Mutations in a minibinder against a bdelloid ABM domain-containing protein

The target is an ABM domain-containing protein from Bdelloidea, possibly a single domain of it.

Target sequence: MRYIYDTMINNLKRANMTTSTRKDIVYVVVDLWPMEDKTEDVKKILYDTIVEAKKDRTCLKYELCENLNEKSQVTLLQAWSNEQALDQHLTSEIINKASEELRQLLTKPTEIRRYKNLG

Starting binder sequence: DSGLSLEEFIGKAERLVAAFIASKDPKERNRILRAINKTLKDMHARAAELGPEAVDEALAVDRTLLRKVIDDQFGQ

Every effect described here rests on how a predicted interface is rated, so structures and outcomes alike are computed rather than measured.

What happens with N30Y, which puts tyrosine in place of an asparagine on the binder's second helix that hydrogen bonds to the target's E93? Predicted affinity falls sharply, and the binder can no longer be placed reliably on the target. A large, rigid ring may be hard to fit here. The starting design remains the baseline, the best design so far, on which the next variant is built.

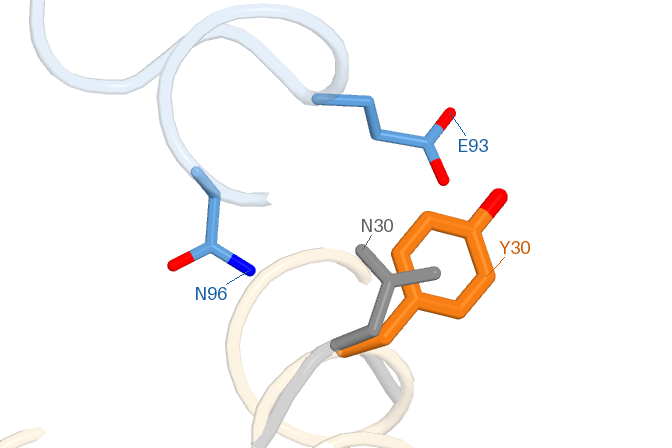
N30Y laid onto the earlier pose, with the old side chain in gray, the new one in orange and the target's E93 and N96 in blue. Each close-up shows one of several predicted models, with close polar atoms joined by dashes; only those that persist from model to model count as bonds in the text.

How does the binder respond to D71A, at a third-helix aspartate with no steady contact to the target? This mutation is expected to help greatly, and the variant becomes the baseline. Alanine makes no steady contact either, but the binder's N37 gains a hydrogen bond to the backbone of the target's T91. Shedding a negative charge may suit a target surface rich in acids, or alanine may steady the helix; the contacts do not settle the cause.

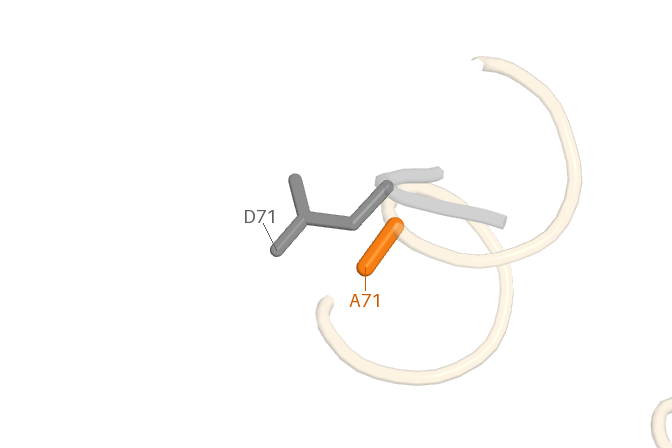
D71A on the binder, with no target residue close enough to draw.

The binder's R29, on the second helix, forms a salt bridge with the target's E100 but lies near the target's like-charged R103. What does R29N do to that balance? It is computed to be strongly unfavorable, and no dependable pose emerges. Short, neutral asparagine cannot form the salt bridge, which probably matters more than any relief from repulsion.

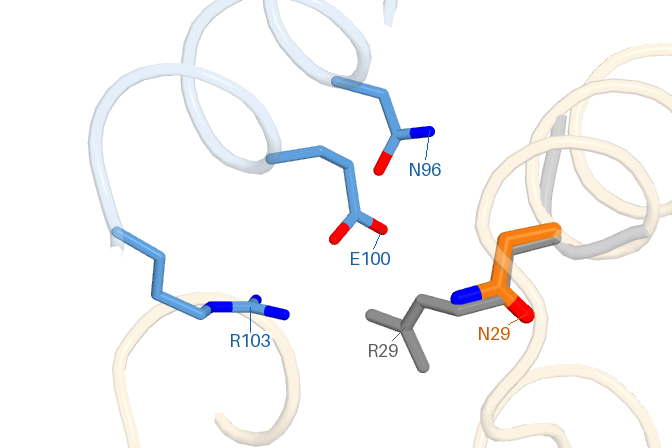
R29N laid onto the earlier pose, near the target's N96, E100 and R103.

What about F9L and P26A together? The binder's F9, on the first helix, has no lasting target contact, while its P26, on the second, rests against the target's E100. Predicted affinity is essentially unchanged, and the baseline stays. Alanine still touches E100, suggesting that this contact does not need the proline ring.

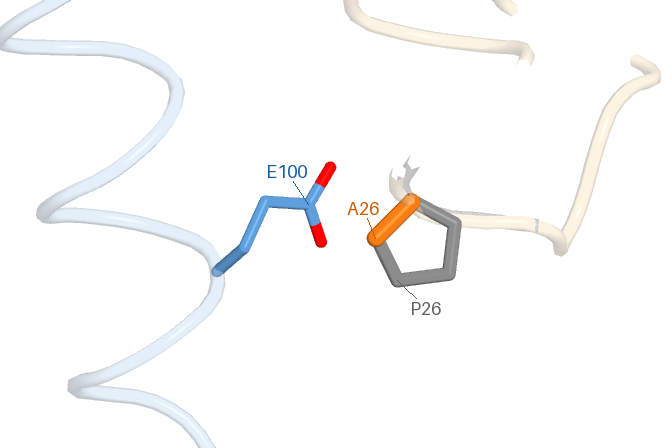
P26A beside the target's E100, with the old binder laid onto the new pose.

On the third helix, the binder's R67 forms salt bridges with the target's E83 and D87 and lies against D87 and the like-charged R114. How does R67M fare? It is predicted to diminish binding and is not kept. Methionine retains the contact with R114, and a backbone hydrogen bond appears between the binder's D72 and the target's R103. Both salt bridges are gone, however, which is the likely cost.

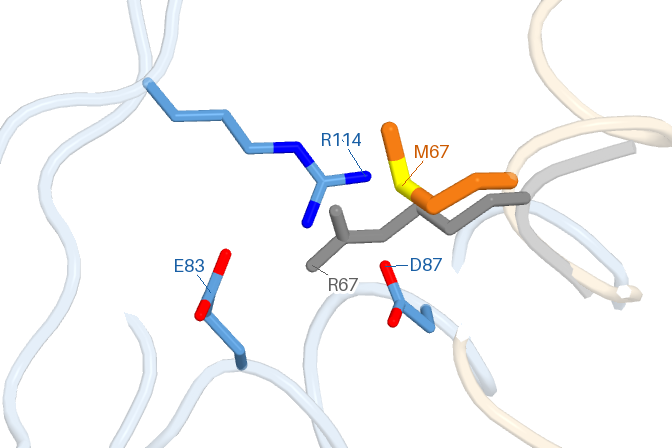
R67M with the target's E83, D87 and R114.

The binder's Q73, also on the third helix, hydrogen bonds to the target's N96 and the backbone of L90, and has a backbone hydrogen bond with the target's R103. What follows from Q73L? Predicted affinity decreases. Leucine leans on N96 but makes none of those bonds. The binder's F74 also trades the target's S99 for L90 and I95, and the binder's F20 loses touch with N96. Nonpolar contact seems a poor substitute for glutamine's hydrogen bonds.

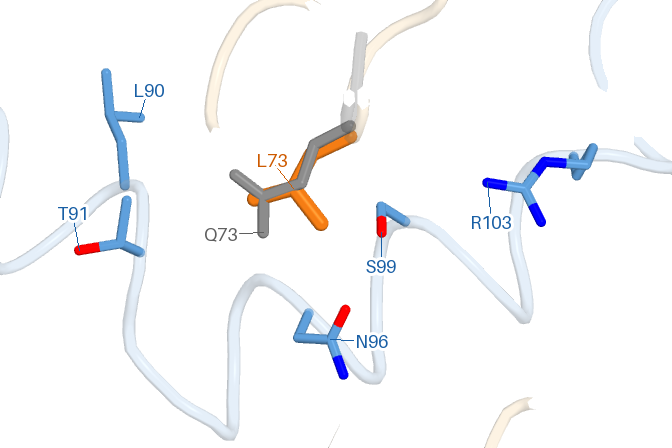
Q73L among the target's L90, T91, N96, S99 and R103.

What if L33V, at a second-helix leucine touching the target's T91 and N96, is paired with R67K, at the arginine bridging to the target's E83 and D87? The pair is computed to be about neutral and is not carried forward. Valine keeps N96 but loses T91, while lysine keeps both salt bridges. Elsewhere, the binder's R29 settles against the target's E100, and the binder's N30 bonds to the backbone of the target's K97. Set beside methionine, lysine suggests that positive charge is what counts at position 67, although it is not tested alone.

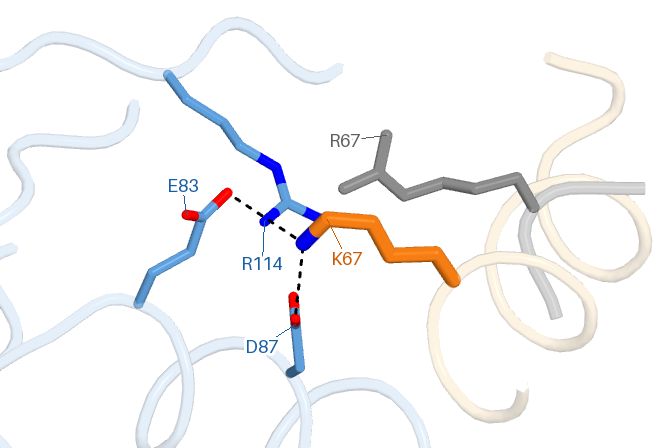
R67K with the target's E83, D87 and R114.

The binder's I70, on the third helix, nestles against the target's D87, L90 and T91. What is the effect of I70F? It is expected to hurt badly. The ring touches the target's L90 and I112 but gives up D87 and T91. The binder's Q73 gains packing against the target's N96, and its Q76 bonds to the backbone of I112, but its N37, F20 and F74 lose contacts with the target's T91, N96 and T110, respectively. The larger side chain probably shifts the fit of the whole interface.

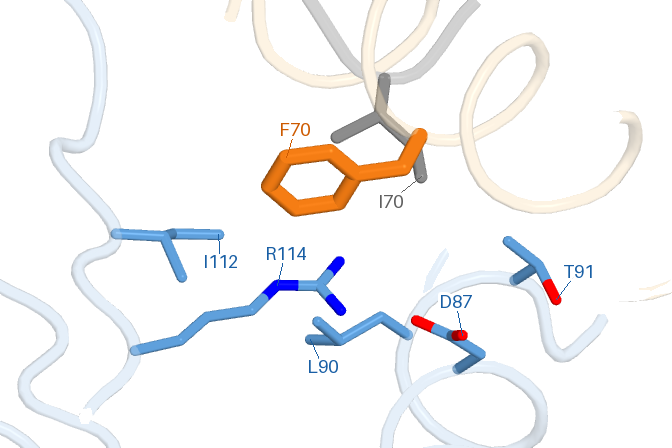
I70F among the target's D87, L90, T91, I112 and R114.

Back at the binder's Q73, with its hydrogen bonds to the target's L90, N96 and R103, what does Q73D bring? Predicted affinity falls steeply, and the complex is too uncertain for contacts to be read. Aspartate is shorter and negatively charged, and like leucine it has no side-chain hydrogen bond donor. Both results point to a need for glutamine's reach and its amide.

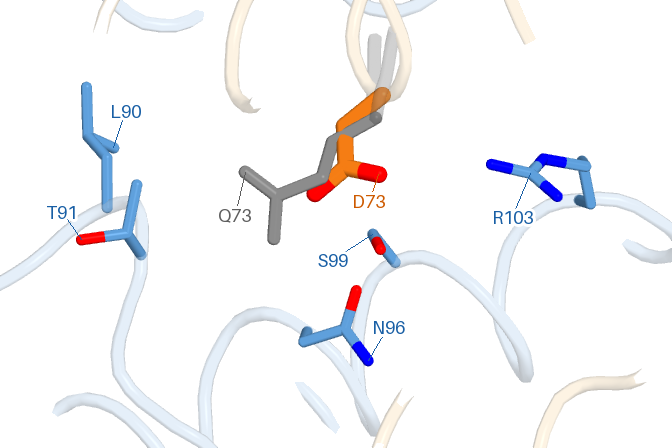
Q73D laid onto the earlier pose, with the target's L90, T91, N96, S99 and R103.

How do N30L and G75N act together? In the baseline, the binder's N30 hydrogen bonds to the target's N96 and touches K97, while the binder's G75, in the terminal loop, has no regular partner. Predicted affinity rises, and both mutations join D71A in the baseline. Leucine lies against the target's E93, and N75 makes no steady contact. The binder's Q73 gains packing with the target's N96 and S99, its F20 leaves N96, and its R34 comes near the like-charged K97. Leucine may offer useful nonpolar surface and favor the helix, but neither mutation can be credited alone.

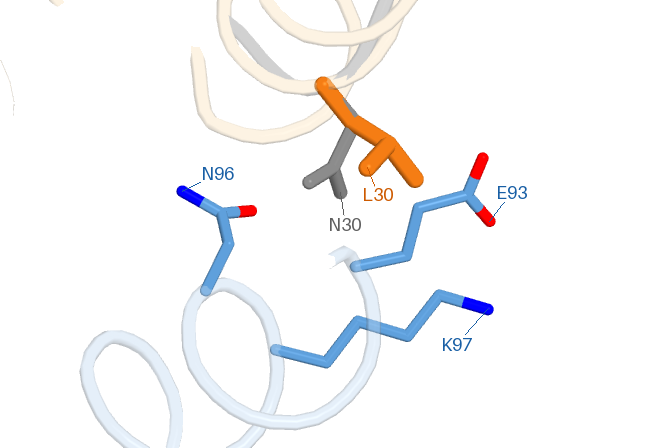
N30L near the target's E93, N96 and K97, with the old binder laid onto the new pose.

The binder's R29 still pairs with the target's E100, close to R103. What comes of trimming it with R29A? This is predicted to diminish binding severely, leaving no trustworthy pose. Asparagine and alanine, one polar and one nonpolar, give the same result, which strengthens the inference that the salt bridge helps anchor the binder.

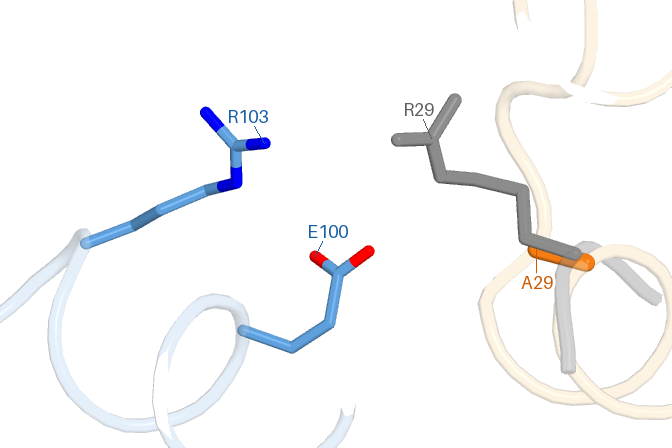
R29A laid onto the earlier pose, beside the target's E100 and R103.

The binder's L66, on the third helix, sits against the target's D87 and T91. Where does L66R lead? It is computed to be favorable and enters the baseline. Arginine keeps both contacts, reaches the target's Q88 and hydrogen bonds to T91, although the binder's F74 loses contact with the target's L90. Its long stem can plausibly pack as leucine does while bringing a positive charge near the acidic D87.

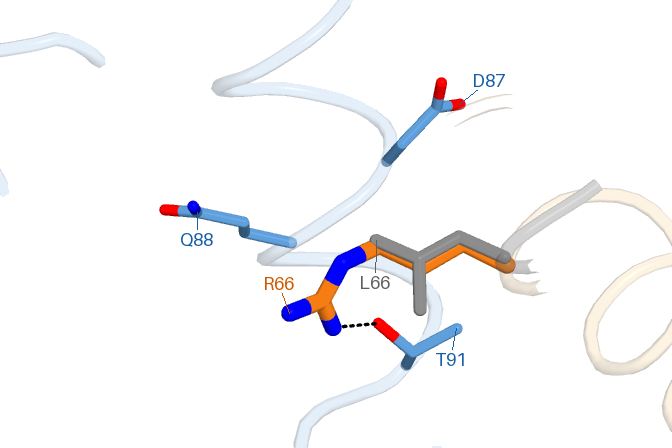
L66R with the target's D87, Q88 and T91.

And L30R, at the binder leucine that now touches the target's E93 and K97? Predicted affinity holds about level, so the baseline keeps leucine. Arginine rests on E93 without a salt bridge and loses K97, while the binder's R34 is no longer close to that lysine. These small changes may offset one another, and the position evidently tolerates a long, flexible side chain.

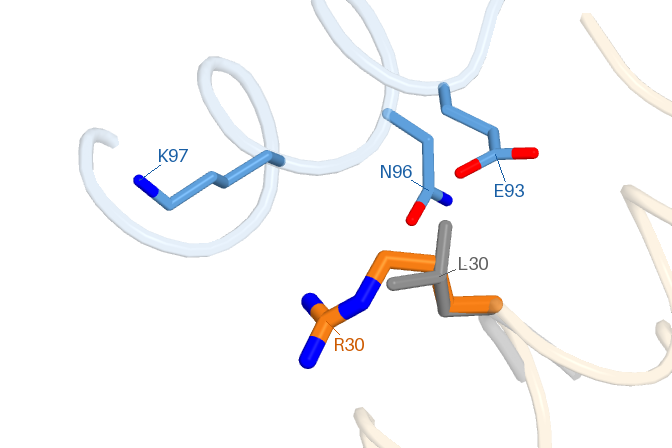
L30R near the target's E93, N96 and K97.

The binder's R66 contacts the target's D87, Q88 and T91 and hydrogen bonds to T91. How does R66Q compare? Predicted affinity decreases by a wide margin. Yet glutamine still touches D87 and T91, bonds to T91, and adds a bond to the backbone of Q88. Loss of the positive charge is a reasonable suspect, but the contacts do not explain so large a drop.

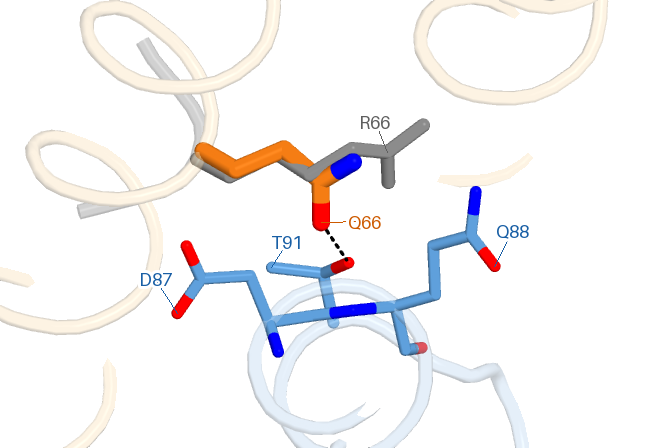
R66Q with the target's D87, Q88 and T91.

What does L6F do, at a leucine on the binder's first helix that makes no consistent target contact? It is expected to make little difference, and the baseline stands. Phenylalanine does not engage the target either, so the binder appears to accommodate the ring away from the interface.

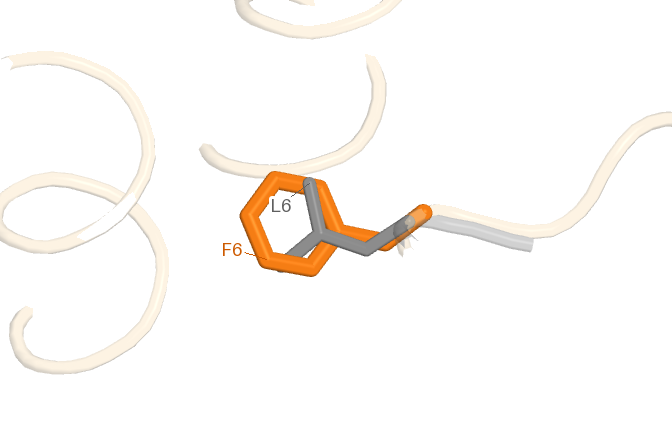
L6F with the old binder laid onto the new pose and no target residue close enough to draw.

What if that same L6F comes with R66F, replacing the arginine that meets the target's D87, Q88 and T91? The combination is computed to be highly unfavorable, and the binder's placement becomes uncertain. Since L6F alone changes little, R66F is the probable cause. A stiff aromatic ring supplies neither the charge nor the hydrogen bond, and may fit poorly as well.

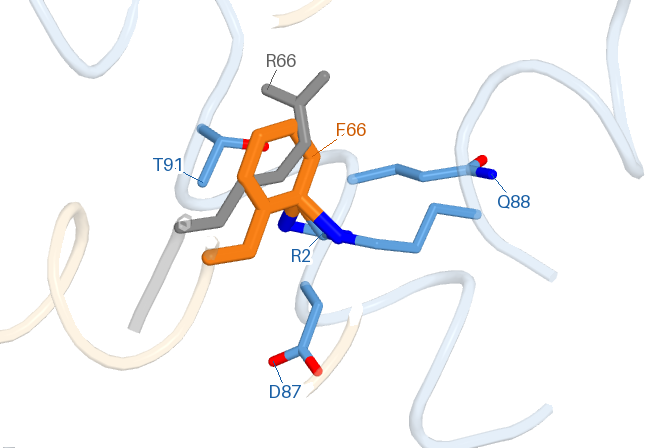
R66F with the target's R2, D87, Q88 and T91.

How about A45E with N75G? The binder's A45, on the second helix, has no steady target contact in the baseline, and its N75 only grazes the target's R103 and P109. Predicted affinity stays much the same, and neither mutation is adopted. Neither new residue holds a target contact. This hints that N30L mattered more than G75N in their shared gain, though A45E clouds the comparison.

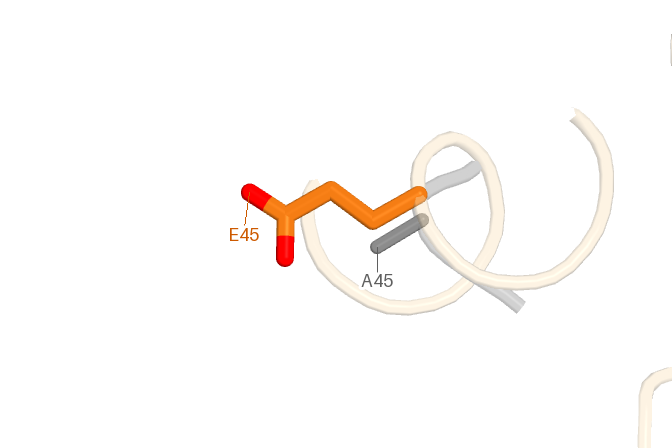
A45E on the binder, with no target residue near enough to show.

What results from combining L30R, at the leucine against the target's E93 and K97, with R66L, at the arginine against the target's D87, Q88 and T91? The pair is expected to hurt, and the baseline is retained. The binder's R30 touches K97, and its L66 keeps the packing but lacks the hydrogen bond to T91. Elsewhere, the binder's R63 gains a salt bridge with the target's E83, its F74 loses the target's I95, and its R34 is no longer near K97. Because L30R alone is about neutral, the loss probably comes from removing arginine at position 66.

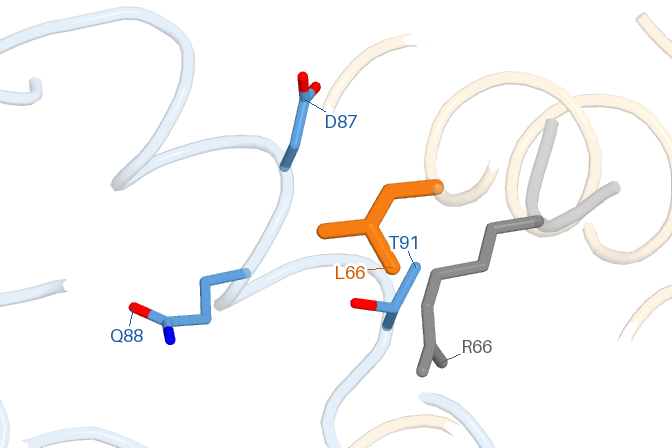
R66L with the target's D87, Q88 and T91.

The best design overall carries N30L, L66R, D71A and G75N. Its predicted binding is far better than that of the start, and its interface is modelled with confidence.

Final binder sequence: DSGLSLEEFIGKAERLVAAFIASKDPKERLRILRAINKTLKDMHARAAELGPEAVDEALAVDRTLRRKVIADQFNQ

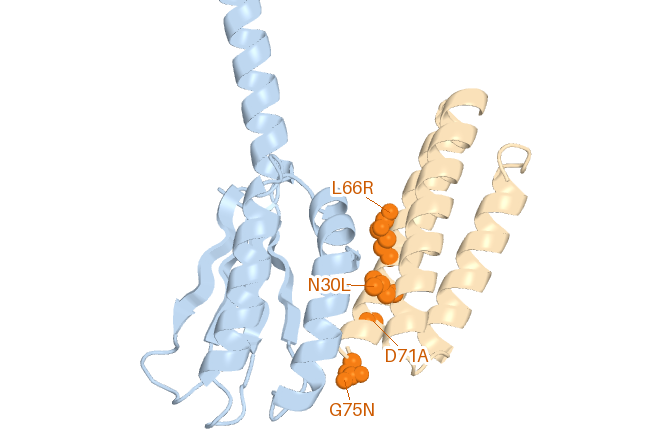
The whole final complex, with the target in pale blue, the binder in pale orange and the side chains that differ from the start as orange spheres.

What, then, does this target want from a binder? The predictions favor positive side chains on the second and third helices facing its acids. That means arginine at binder position 29 for the target's E100, arginine or perhaps lysine at 67 for the target's E83 and D87, and arginine at 66 along the target's D87, Q88 and T91. They also favor isoleucine at binder position 70, against the target's L90 and T91, and glutamine at 73, bonding to the target's N96 and L90 backbone. The binder's R34, N37, V69, F74 and Q76 add modelled contacts, but their preferences are untested.

Binder position 30 accepts leucine or arginine, position 71 does much better with alanine than aspartate, and positions 6, 9, 26, 33, 45 and 75 appear to tolerate the changes tried, mostly in pairs. The predictions argue against aromatic rings at 30, 66 and 70, against removing the positive charge at 29, 66 or 67, and against trading the glutamine at 73 for a nonpolar or short acidic side chain.